The surface this nanobody covers is mostly helical, with a short loop at one edge, and it mixes hydrophobic side chains with exposed glutamates. It belongs to a bacterial DUF721 domain-containing protein.

Target sequence: MSFQTLKKTLLTSSLITKHGLRKQIEAAVVVEEAQKTLAKVCDDAVAERVRAHSVRAGILVYVTASSPAASEVRARAGEIVRHLAKVLGTTVVKTIIVRIS

Starting nanobody: QVQLVESGGGLVQTGDSLRLSCAASGRTSRINLMGWFRQAPGKERELVAAITSSGRNTYYADFAKGRFTISRDNAKNMLYLRMSSLKPEDTAVYYCAAARLLISGGGSEFEEYWGQGTQVTVSS

This is the structural model for those sequences.
């Protein structure tokens, strides 16, 4: 079963939506999973030098000061997207952008 | 399967502090959000605070800001709520919740798991 609602309740979903936090929490969760994904797909050295920054409209932005780290992330972008789909249960990230700062 | 067990509730006086604990067990690796909710008699269950799996992002209901602190210890699979400056209005059953965010189709859902709750009673 790929979708499970064991104790899903209208009250819990309604309370989060009522506080205006739903989209904010969703984005934060995606960014945190994206950060974890760097260590799993690339390696710890890349994960230390690259930060998952934001997600909007299926575009995940990573930021780094390291051109070699940026190149590694770009080379593995497809793997990162596939891993995020597996962890989050759907394809929430379609495109990865890496910005050098 | 995720199991959540709350502890640390009890009877305290106005102005006291109390720390609630929640032990998570089972298949916790996919949990990406945890939180505390409370329900007073005759009222709807309401969010107190939420925290993401890394511990870096926290969210508080207005009544909790400045008085309550949510935190977690990922090595021990523990979630905490430190409550200070307690008031009689804080009297409620406090529930630990854990969720896995799922995004499918044109929307998103949380798979949620709940503890059985711990009573907090604040006397005058």
């Amino acid at each position: 079963m790929s979708f499970q609602t064991l104790k899903k309740t209208l009250l819990t979903s309604s309370l989060i939506t009522k506080h205006g936090l739903r989209k904010q929490i969703e984005a934060a969760v995606v960014v945190e999973e994206a950060q974890k994904t760097l260590a799993k797909v690339c390696d710890d050295a890349v994960a230390e030098r690259v930060r998952a920054h934001s997600v909007r409209a299926g575009i995940l932005v990573y930021v780094t000061a390291s051109s070699p780290a940026a190149s590694e992330v770009r080379a593995r972008a497809g793997e990162i997207v596939r891993h995020l789909a597996k962890v989050l249960g759907t394809t929430v990230v379609k495109t990865i952008i890496v910005r050098i700062s | 399967q995720v199991q959540l067990v709350e502890s640390g509730g009890g009877l305290v006086q106005t102005g006291d502090s109390l720390r609630l604990s929640c032990a998570a067990s089972g298949r916790t690796s996919r949990i990406n959000l945890m939180g505390w909710f409370r329900q007073a008699p005759g009222k709807e269950r309401e969010l107190v605070a939420a925290i993401t799996s890394s511990g870096r992002n926290t969210y508080y209901a207005d009544f909790a800001k400045g008085r309550f602190t949510i935190s977690r210890d990922n090595a021990k699979n523990m979630l905490y709520l430190r409550m200070s400056s307690l008031k009689p209005e804080d009297t409620a059953v406090y529930y630990c919740a854990a969720a896995r965010l799922l995004i499918s189709g044109g929307g998103s859902e949380f798979e949620e798991y709940w503890g059985q709750g711990t009573q907090v009673t604040v006397s005058s």

Numbering runs sequentially along each chain and follows no antibody scheme. All structures here are models, and every effect on binding is an estimate that no experiment has tested. Each variant is built on, and compared with, the best design so far, called the incumbent. Changes are always in the binder.

We begin with Leu101Tyr, in CDR3, where the leucine rests against target Glu26 and Val29. The prediction is a loss, and the starting design remains the incumbent. The variant has no reliable pose, so its contacts are unknown. A long, rigid ring may fit poorly against this helix.

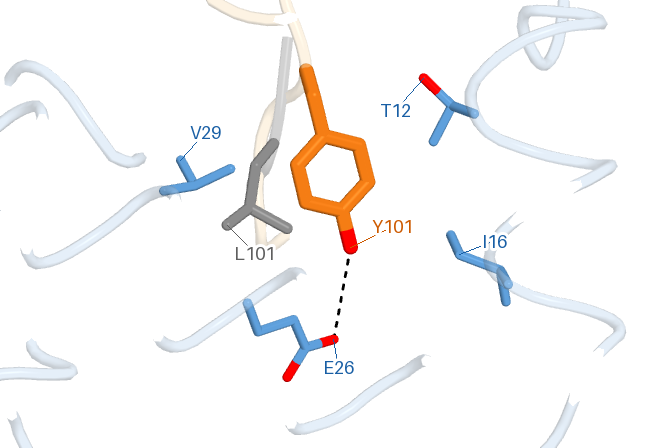
Leu101Tyr with target Glu26 and Val29, the old side chain in gray, the new one in orange and the target in blue. Only one of the repeated predictions is pictured each time, with dashes for its possible hydrogen bonds; a bond that most other predictions lack is treated as absent in the text.

Leu102Arg/Glu109Thr alters two peripheral CDR3 residues: Leu102 grazes target Leu88, and Glu109 grazes target Arg22. The pair brings a predicted gain and is carried forward. Arg102 lightly touches target Leu88 and Gly89, Thr109 brushes Leu10 and Arg22, and the binder's framework Arg45 now meets target Leu15. Such faint contacts explain little, and neither change can be credited alone.

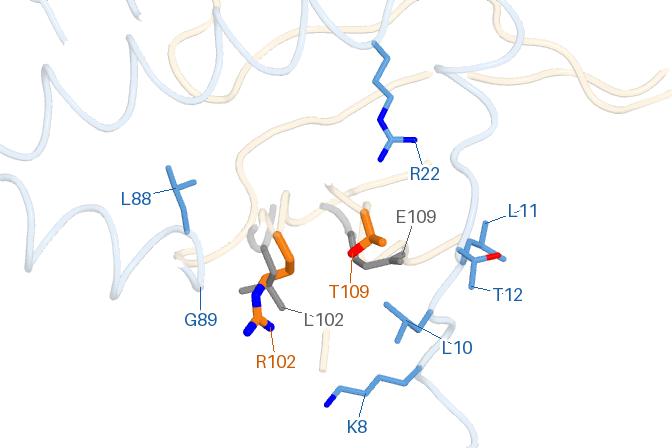
Leu102Arg/Glu109Thr with target Leu10, Arg22, Leu88 and Gly89.

Ile103Leu moves a branch point in CDR3. The isoleucine lies against target Thr90 and Val92, while its backbone hydrogen-bonds to Leu88 and Thr90. A predicted loss follows. Leucine keeps the backbone bond to Leu88 and contacts Glu26, Leu88 and Val92, but leaves Thr90. Since the isomers are similarly hydrophobic, shape probably matters here.

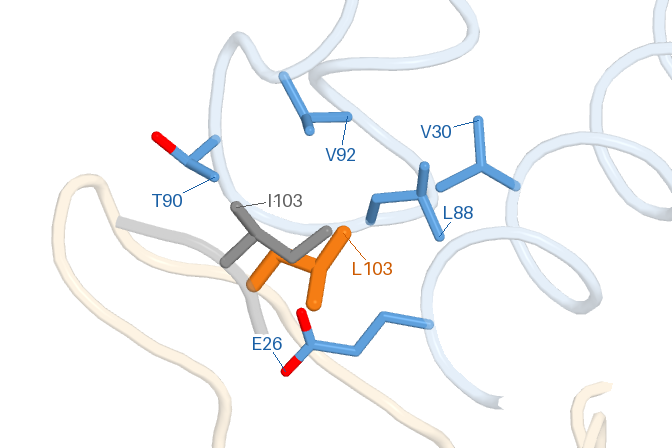
Ile103Leu with target Glu26, Leu88, Thr90 and Val92.

In Asn32Val/Tyr59Asn, the CDR1 asparagine starts out against target Val29, and the CDR2 tyrosine across Leu21, Gln24 and Ile25. The predicted loss is large, and the variant cannot be placed with confidence. Replacing a broad ring with a small amide plausibly uncovers a hydrophobic patch, although the valine may share the blame.

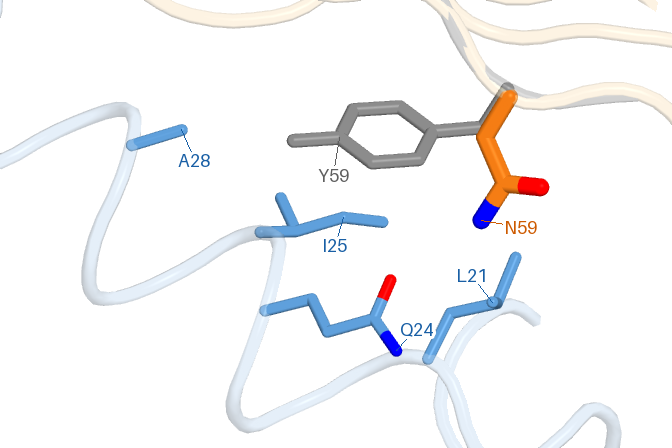
Tyr59Asn, laid onto the earlier design's pose, with target Leu21, Gln24 and Ile25.

Thr52Leu/Leu101Phe replaces a CDR2 threonine that touches and hydrogen-bonds to target Glu32, along with the leucine beside Glu26 and Val29. This combination gives a predicted loss, again without a dependable pose. Leucine has no hydroxyl to offer the glutamate, and phenylalanine puts a ring where tyrosine fared poorly. Either could be responsible.

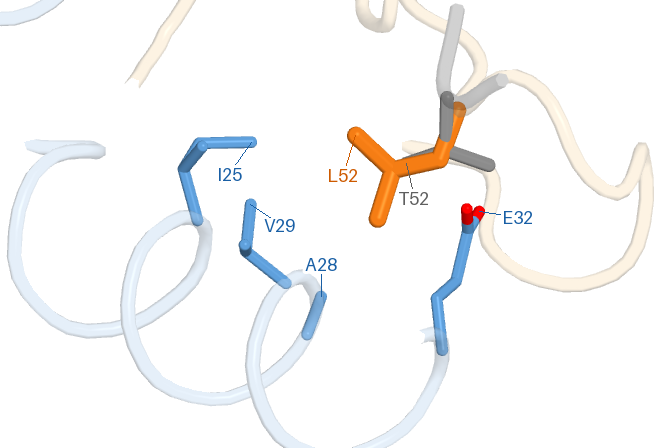
Thr52Leu with target Ile25, Ala28, Val29 and Glu32.

Thr52Lys/Ser53Asp/Glu112Ser involves the same threonine, a CDR2 serine hydrogen-bonded to target Lys36, and a CDR3 glutamate that skims target Thr9 and Leu11. Together they produce a large predicted loss, and the modeled pose is uncertain. Lysine near Glu32 and aspartate near Lys36 look complementary, but opposite charges pair well only when geometry allows. The three effects cannot be separated.

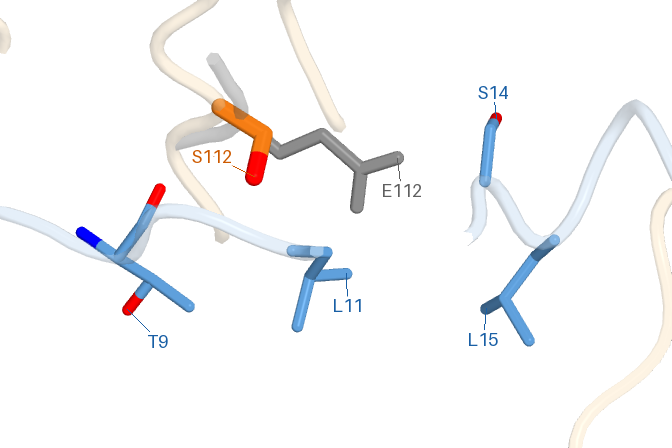
Glu112Ser, laid onto the earlier design's pose, with target Thr9, Leu11, Ser14 and Leu15.

Thr52Ile changes the partner of target Glu32 on its own, keeping the branched shape while removing the hydroxyl. Here the model predicts a loss. Isoleucine contacts target Ile25 instead of Glu32, and the pose shifts: binder Leu33 moves from Ile25 to Leu11 and Leu15, while binder Phe37 and Arg45 both leave Leu15. The threonine's hydrogen bond probably helps hold the nanobody in register.

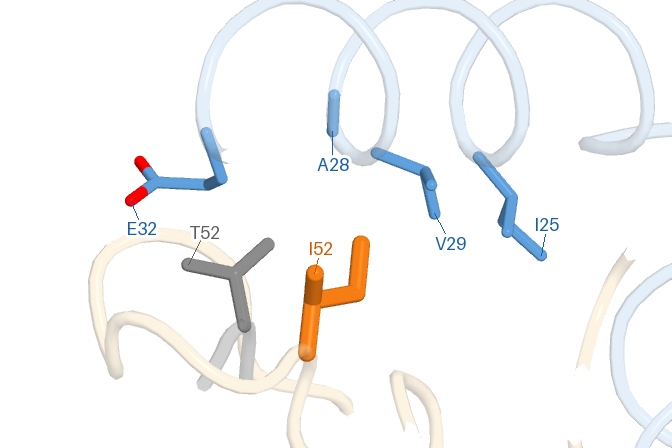
Thr52Ile with target Ile25, Ala28, Val29 and Glu32.

Ile103Phe puts a ring in place of the isoleucine that sits by target Thr90 and Val92 and bonds through its backbone to Leu88 and Thr90. The result is a predicted gain, making this the incumbent. Phenylalanine preserves the backbone bond to Leu88 and spans Glu26, Val30, Leu88 and Val92. Like leucine, it gives up Thr90, but it also reaches Val30, so it likely fills the hydrophobic space between helix and loop more completely.

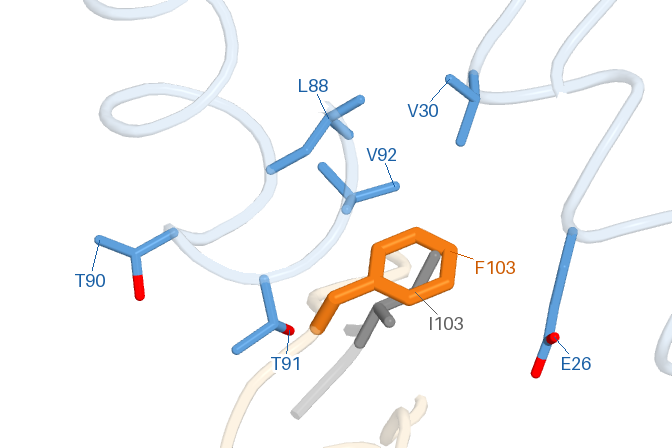
Ile103Phe with target Glu26, Val30, Leu88, Thr90 and Val92.

With Leu101Ile we return to the leucine against target Glu26 and Val29. This change yields a predicted gain and is kept. Isoleucine only brushes target Ile25, Val29 and Leu88, and binder Ser53 loses a backbone hydrogen bond to Glu32, so the contacts do not account for the result. Branching close to the backbone might favor a useful CDR3 conformation.

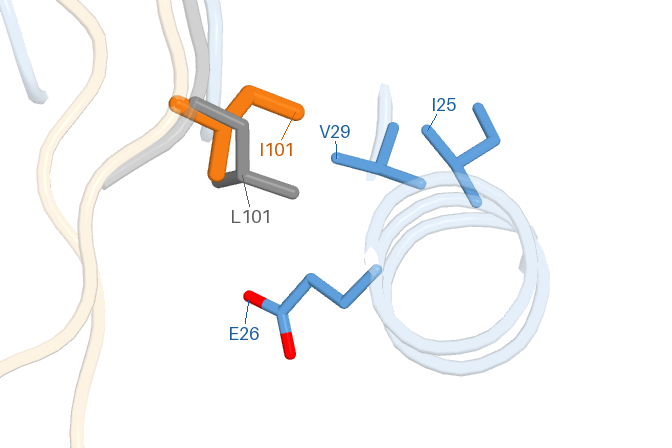
Leu101Ile with target Ile25, Glu26 and Val29.

Phe103Ile/Phe110Tyr/Glu111Thr makes three CDR3 changes. Phe103 bridges the target's helix and loop, Phe110 covers target Thr12, Ser13 and Ile16 with a backbone bond to Thr9, and Glu111 has no lasting contact. A large loss is predicted. Ile103 no longer lies against Val30 or the Leu88 side chain, Tyr110 hydrogen-bonds to Glu26 but leaves Thr9 and Thr12, and Thr111 stays clear of the target. Binder Arg45 also loses Leu15, and Ser108 its backbone bond to Arg22. Undoing the favorable ring at 103 probably contributes, though it may not be the whole cause.

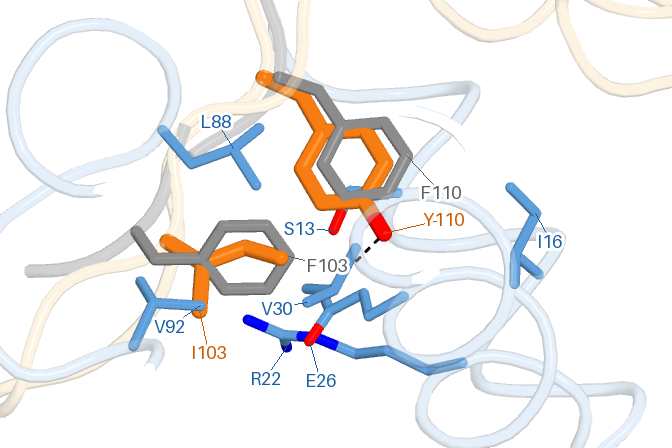
Phe103Ile/Phe110Tyr with target Ser13, Ile16, Glu26, Val30, Leu88 and Val92.

Next comes Ser53Gly/Phe110Trp/Glu112Asp. In the incumbent, Ser53 hydrogen-bonds to target Lys36, Phe110 covers Thr12, Ser13 and Ile16, and Glu112 lies along Lys8, Thr9 and Thr12, bonding to Lys8 and Thr12. The set earns a predicted gain, and all three changes are retained.

Trp110 extends the old ring's coverage to target Arg22 and Glu26 and hydrogen-bonds to Glu26. Asp112 keeps the bonds to the side chain and backbone of Thr12, while Gly53 merely grazes Glu32. In the framework, Phe37 gains target Ile16, Arg45 gains Leu10 and Trp114 gains Leu15, although CDR3 Ser108 loses its backbone bond to Arg22. Tryptophan's combination of a broad face and a hydrogen-bond donor is an attractive explanation, but no variant isolates it.

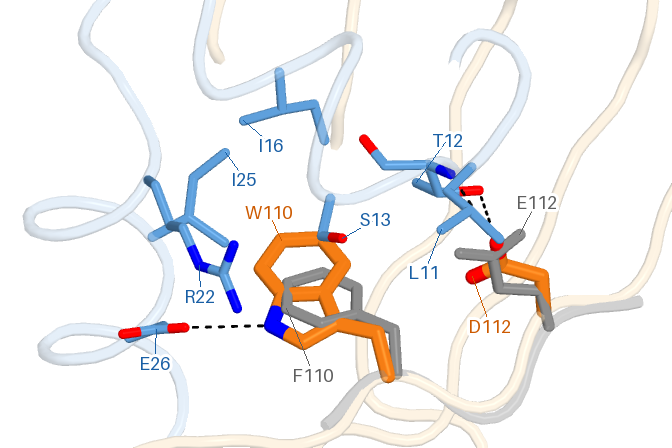
Phe110Trp/Glu112Asp with target Thr12, Ser13, Ile16, Arg22 and Glu26.

Ala97Asn enlarges a residue at the base of CDR3 that just reaches target Thr12. Predicted binding is essentially unchanged, so alanine stays. Asparagine does contact Thr12 and hydrogen-bond to it, but the new bond may only repay the cost of taking water away from the amide.

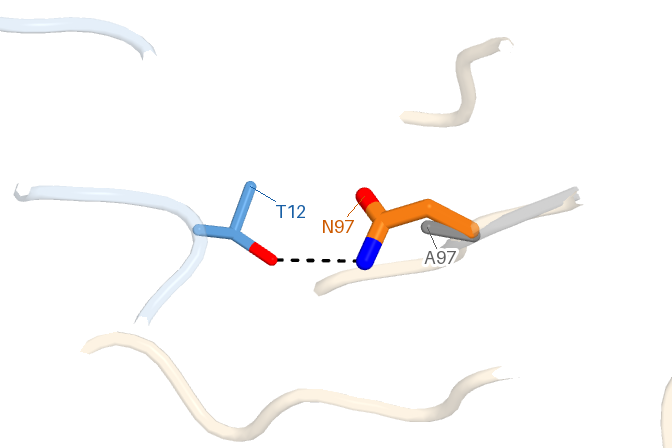
Ala97Asn with target Thr12.

Phe103Val shrinks the side chain that spans target Glu26, Val30, Leu88 and Val92. It comes out as a predicted loss. Valine still touches Glu26, Val30 and Val92, but both the contact and the backbone bond with Leu88 disappear, and binder Arg45 leaves Leu10. Reaching Val30 is apparently not enough: of the residues tried here, only phenylalanine covers both Val30 and Leu88.

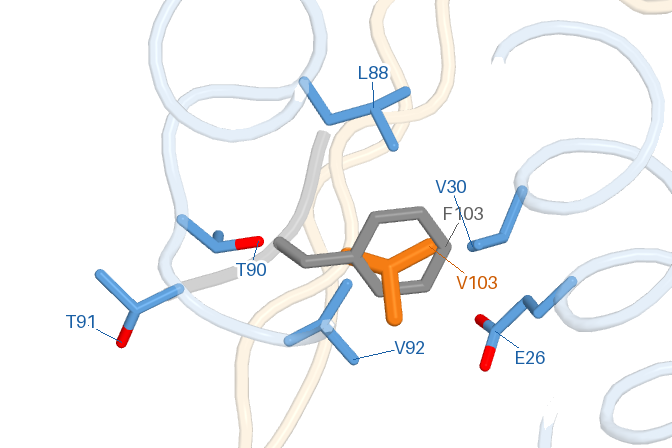
Phe103Val with target Glu26, Val30, Leu88 and Val92.

Asn32Asp adds a charge, with little change in shape, to the CDR1 residue against target Val29. The outcome is a predicted loss. Aspartate keeps that contact but sits close to target Glu33, and repulsion is the likely cost. Added hydrogen bonds, from binder Arg102 to the backbone of target Lys86 and Val87 and from the Ser108 backbone to Arg22, do not make up for it.

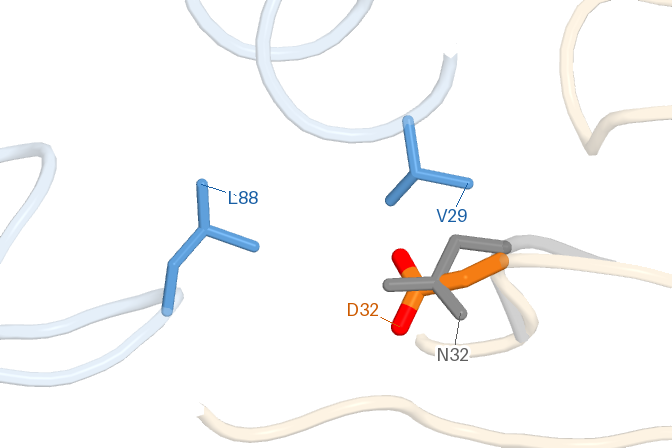
Asn32Asp with target Val29 and Leu88.

Gly53Val/Tyr59Leu changes two CDR2 residues, a glycine in slight contact with target Glu32 and the tyrosine over Leu21 and Ile25. For this pair the predicted loss is large. Val53 still only grazes Glu32, and Leu59 holds Ile25 but not Leu21. Binder Thr52 trades its packing against Glu32 for Ala28, Arg45 and Leu47 lose target Leu10 and His19, and Trp110 and Asp112 pick up Ile25 and Thr9. Both variants that remove Tyr59 fare very poorly, which suggests the ring matters, though each carries a second change.

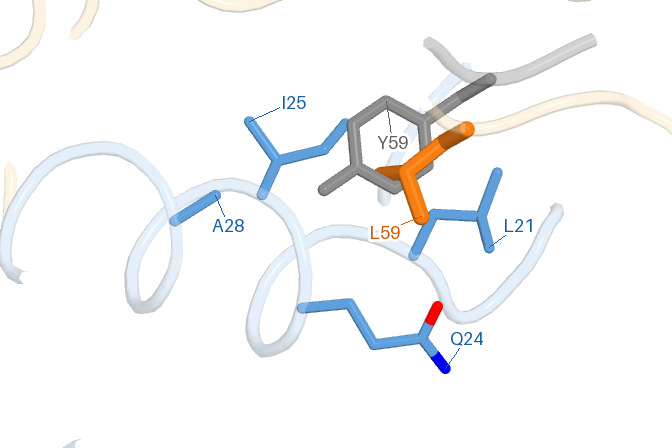
Tyr59Leu with target Leu21, Gln24, Ile25 and Ala28.

Ser104Thr adds a methyl group to a CDR3 serine that skims target Thr91. The prediction hardly moves, and the incumbent stands. Threonine makes no persistent contact, suggesting that this side chain contributes little to the interface.

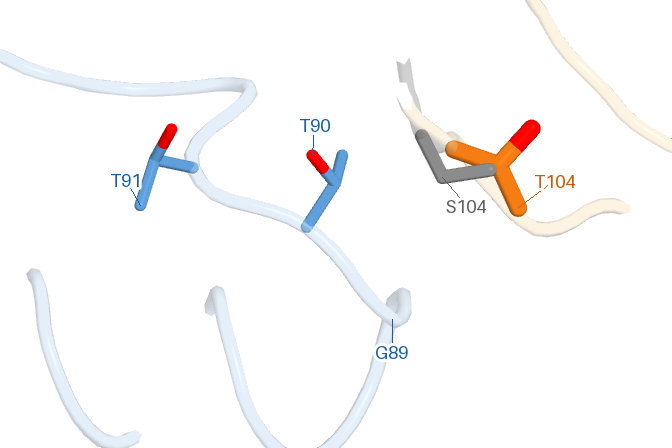
Ser104Thr with target Gly89, Thr90 and Thr91.

Gly53Asp/Ser54Tyr/Asp112Glu acts at both ends of the site. Gly53 grazes target Glu32, CDR2 Ser54 bonds to Glu32 through both side chain and backbone, and Asp112 bonds to Thr12. The three amount to a predicted loss. Asp53 forms a salt bridge with target Lys36, Glu112 keeps Thr12 and adds a bond to the Ser13 backbone, and binder Tyr59 gains Gln24. Tyr54 lies against Glu32, Gln35 and Lys36 but retains only the backbone bond to Glu32. Losing the serine's side-chain bond, or the glycine's flexibility, may outweigh the additions.

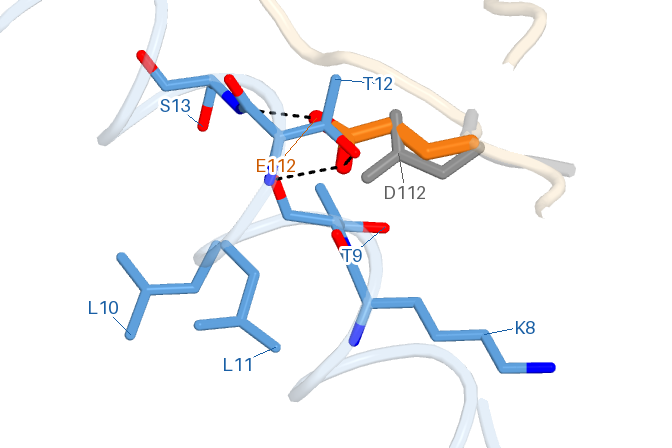
Asp112Glu with target Lys8, Thr9, Thr12 and Ser13.

Ser104Arg places a long, charged side chain where serine brushes target Thr91. There is neither a predicted gain nor a loss, and serine is kept. Arginine only grazes target Thr90, while binder Phe103 loses its packing against Leu88. Position 104 probably faces solvent enough to accept very different side chains.

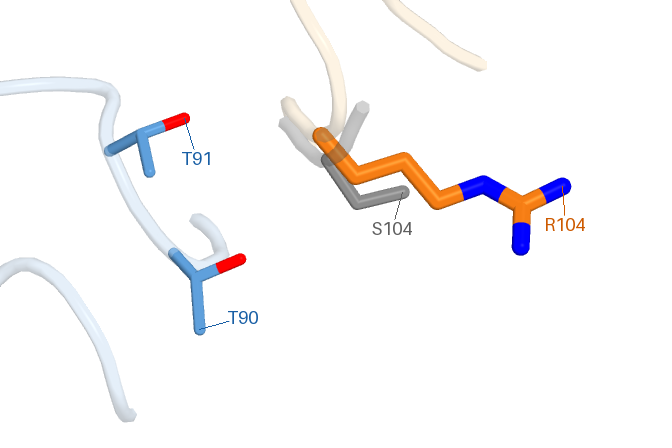
Ser104Arg with target Thr90 and Thr91.

The best design overall therefore carries Ser53Gly/Leu101Ile/Leu102Arg/Ile103Phe/Glu109Thr/Phe110Trp/Glu112Asp. It has a confidently modeled interface and shows a large predicted gain over the start.

Final nanobody: QVQLVESGGGLVQTGDSLRLSCAASGRTSRINLMGWFRQAPGKERELVAAITGSGRNTYYADFAKGRFTISRDNAKNMLYLRMSSLKPEDTAVYYCAAARIRFSGGGSTWEDYWGQGTQVTVSS

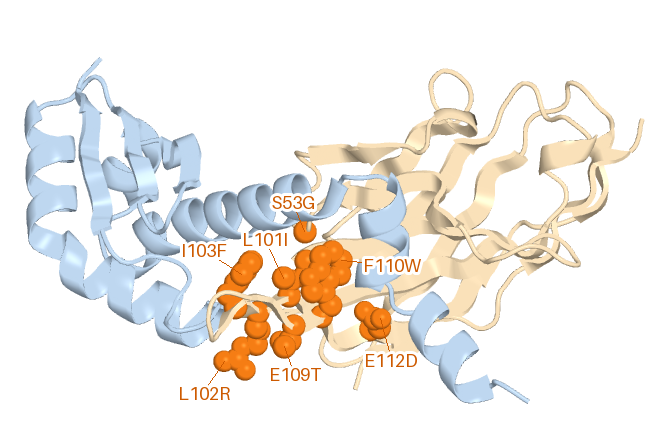
The final complex, with the target in pale blue, the binder in pale orange and side chains that differ from the start as orange spheres.

For this target, the predictions favor aromatic side chains at three binder positions. The best supported is Phe103, which fills the space among target Glu26, Val30, Leu88 and Val92 and bonds to the Leu88 backbone. Trp110 spans the surface from Thr12 to Glu26, and Tyr59 covers Leu21 and Ile25, though both were changed only alongside other residues.

Around target Glu32, the models favor small polar hydrogen-bonding partners, namely binder Thr52, Ser54 and Asn57. Binder Ser108 similarly serves Arg22 and Glu26, and Asp112 serves Thr12. The framework takes part too: Phe37, Arg45, Leu47 and Trp114 cover the target from Leu10 to His19, and Glu44 pairs with Lys18. Isoleucine is preferred at binder position 101, while 97 and 104 tolerate the changes tried.

The predictions argue against a ring at 101, a smaller aliphatic residue at 103, a negative charge at 32, and removal of the hydroxyl at 52 or, less certainly, the ring at 59. They favor a close fit that preserves the bonds to Glu32 over simply adding hydrogen bonds or salt bridges.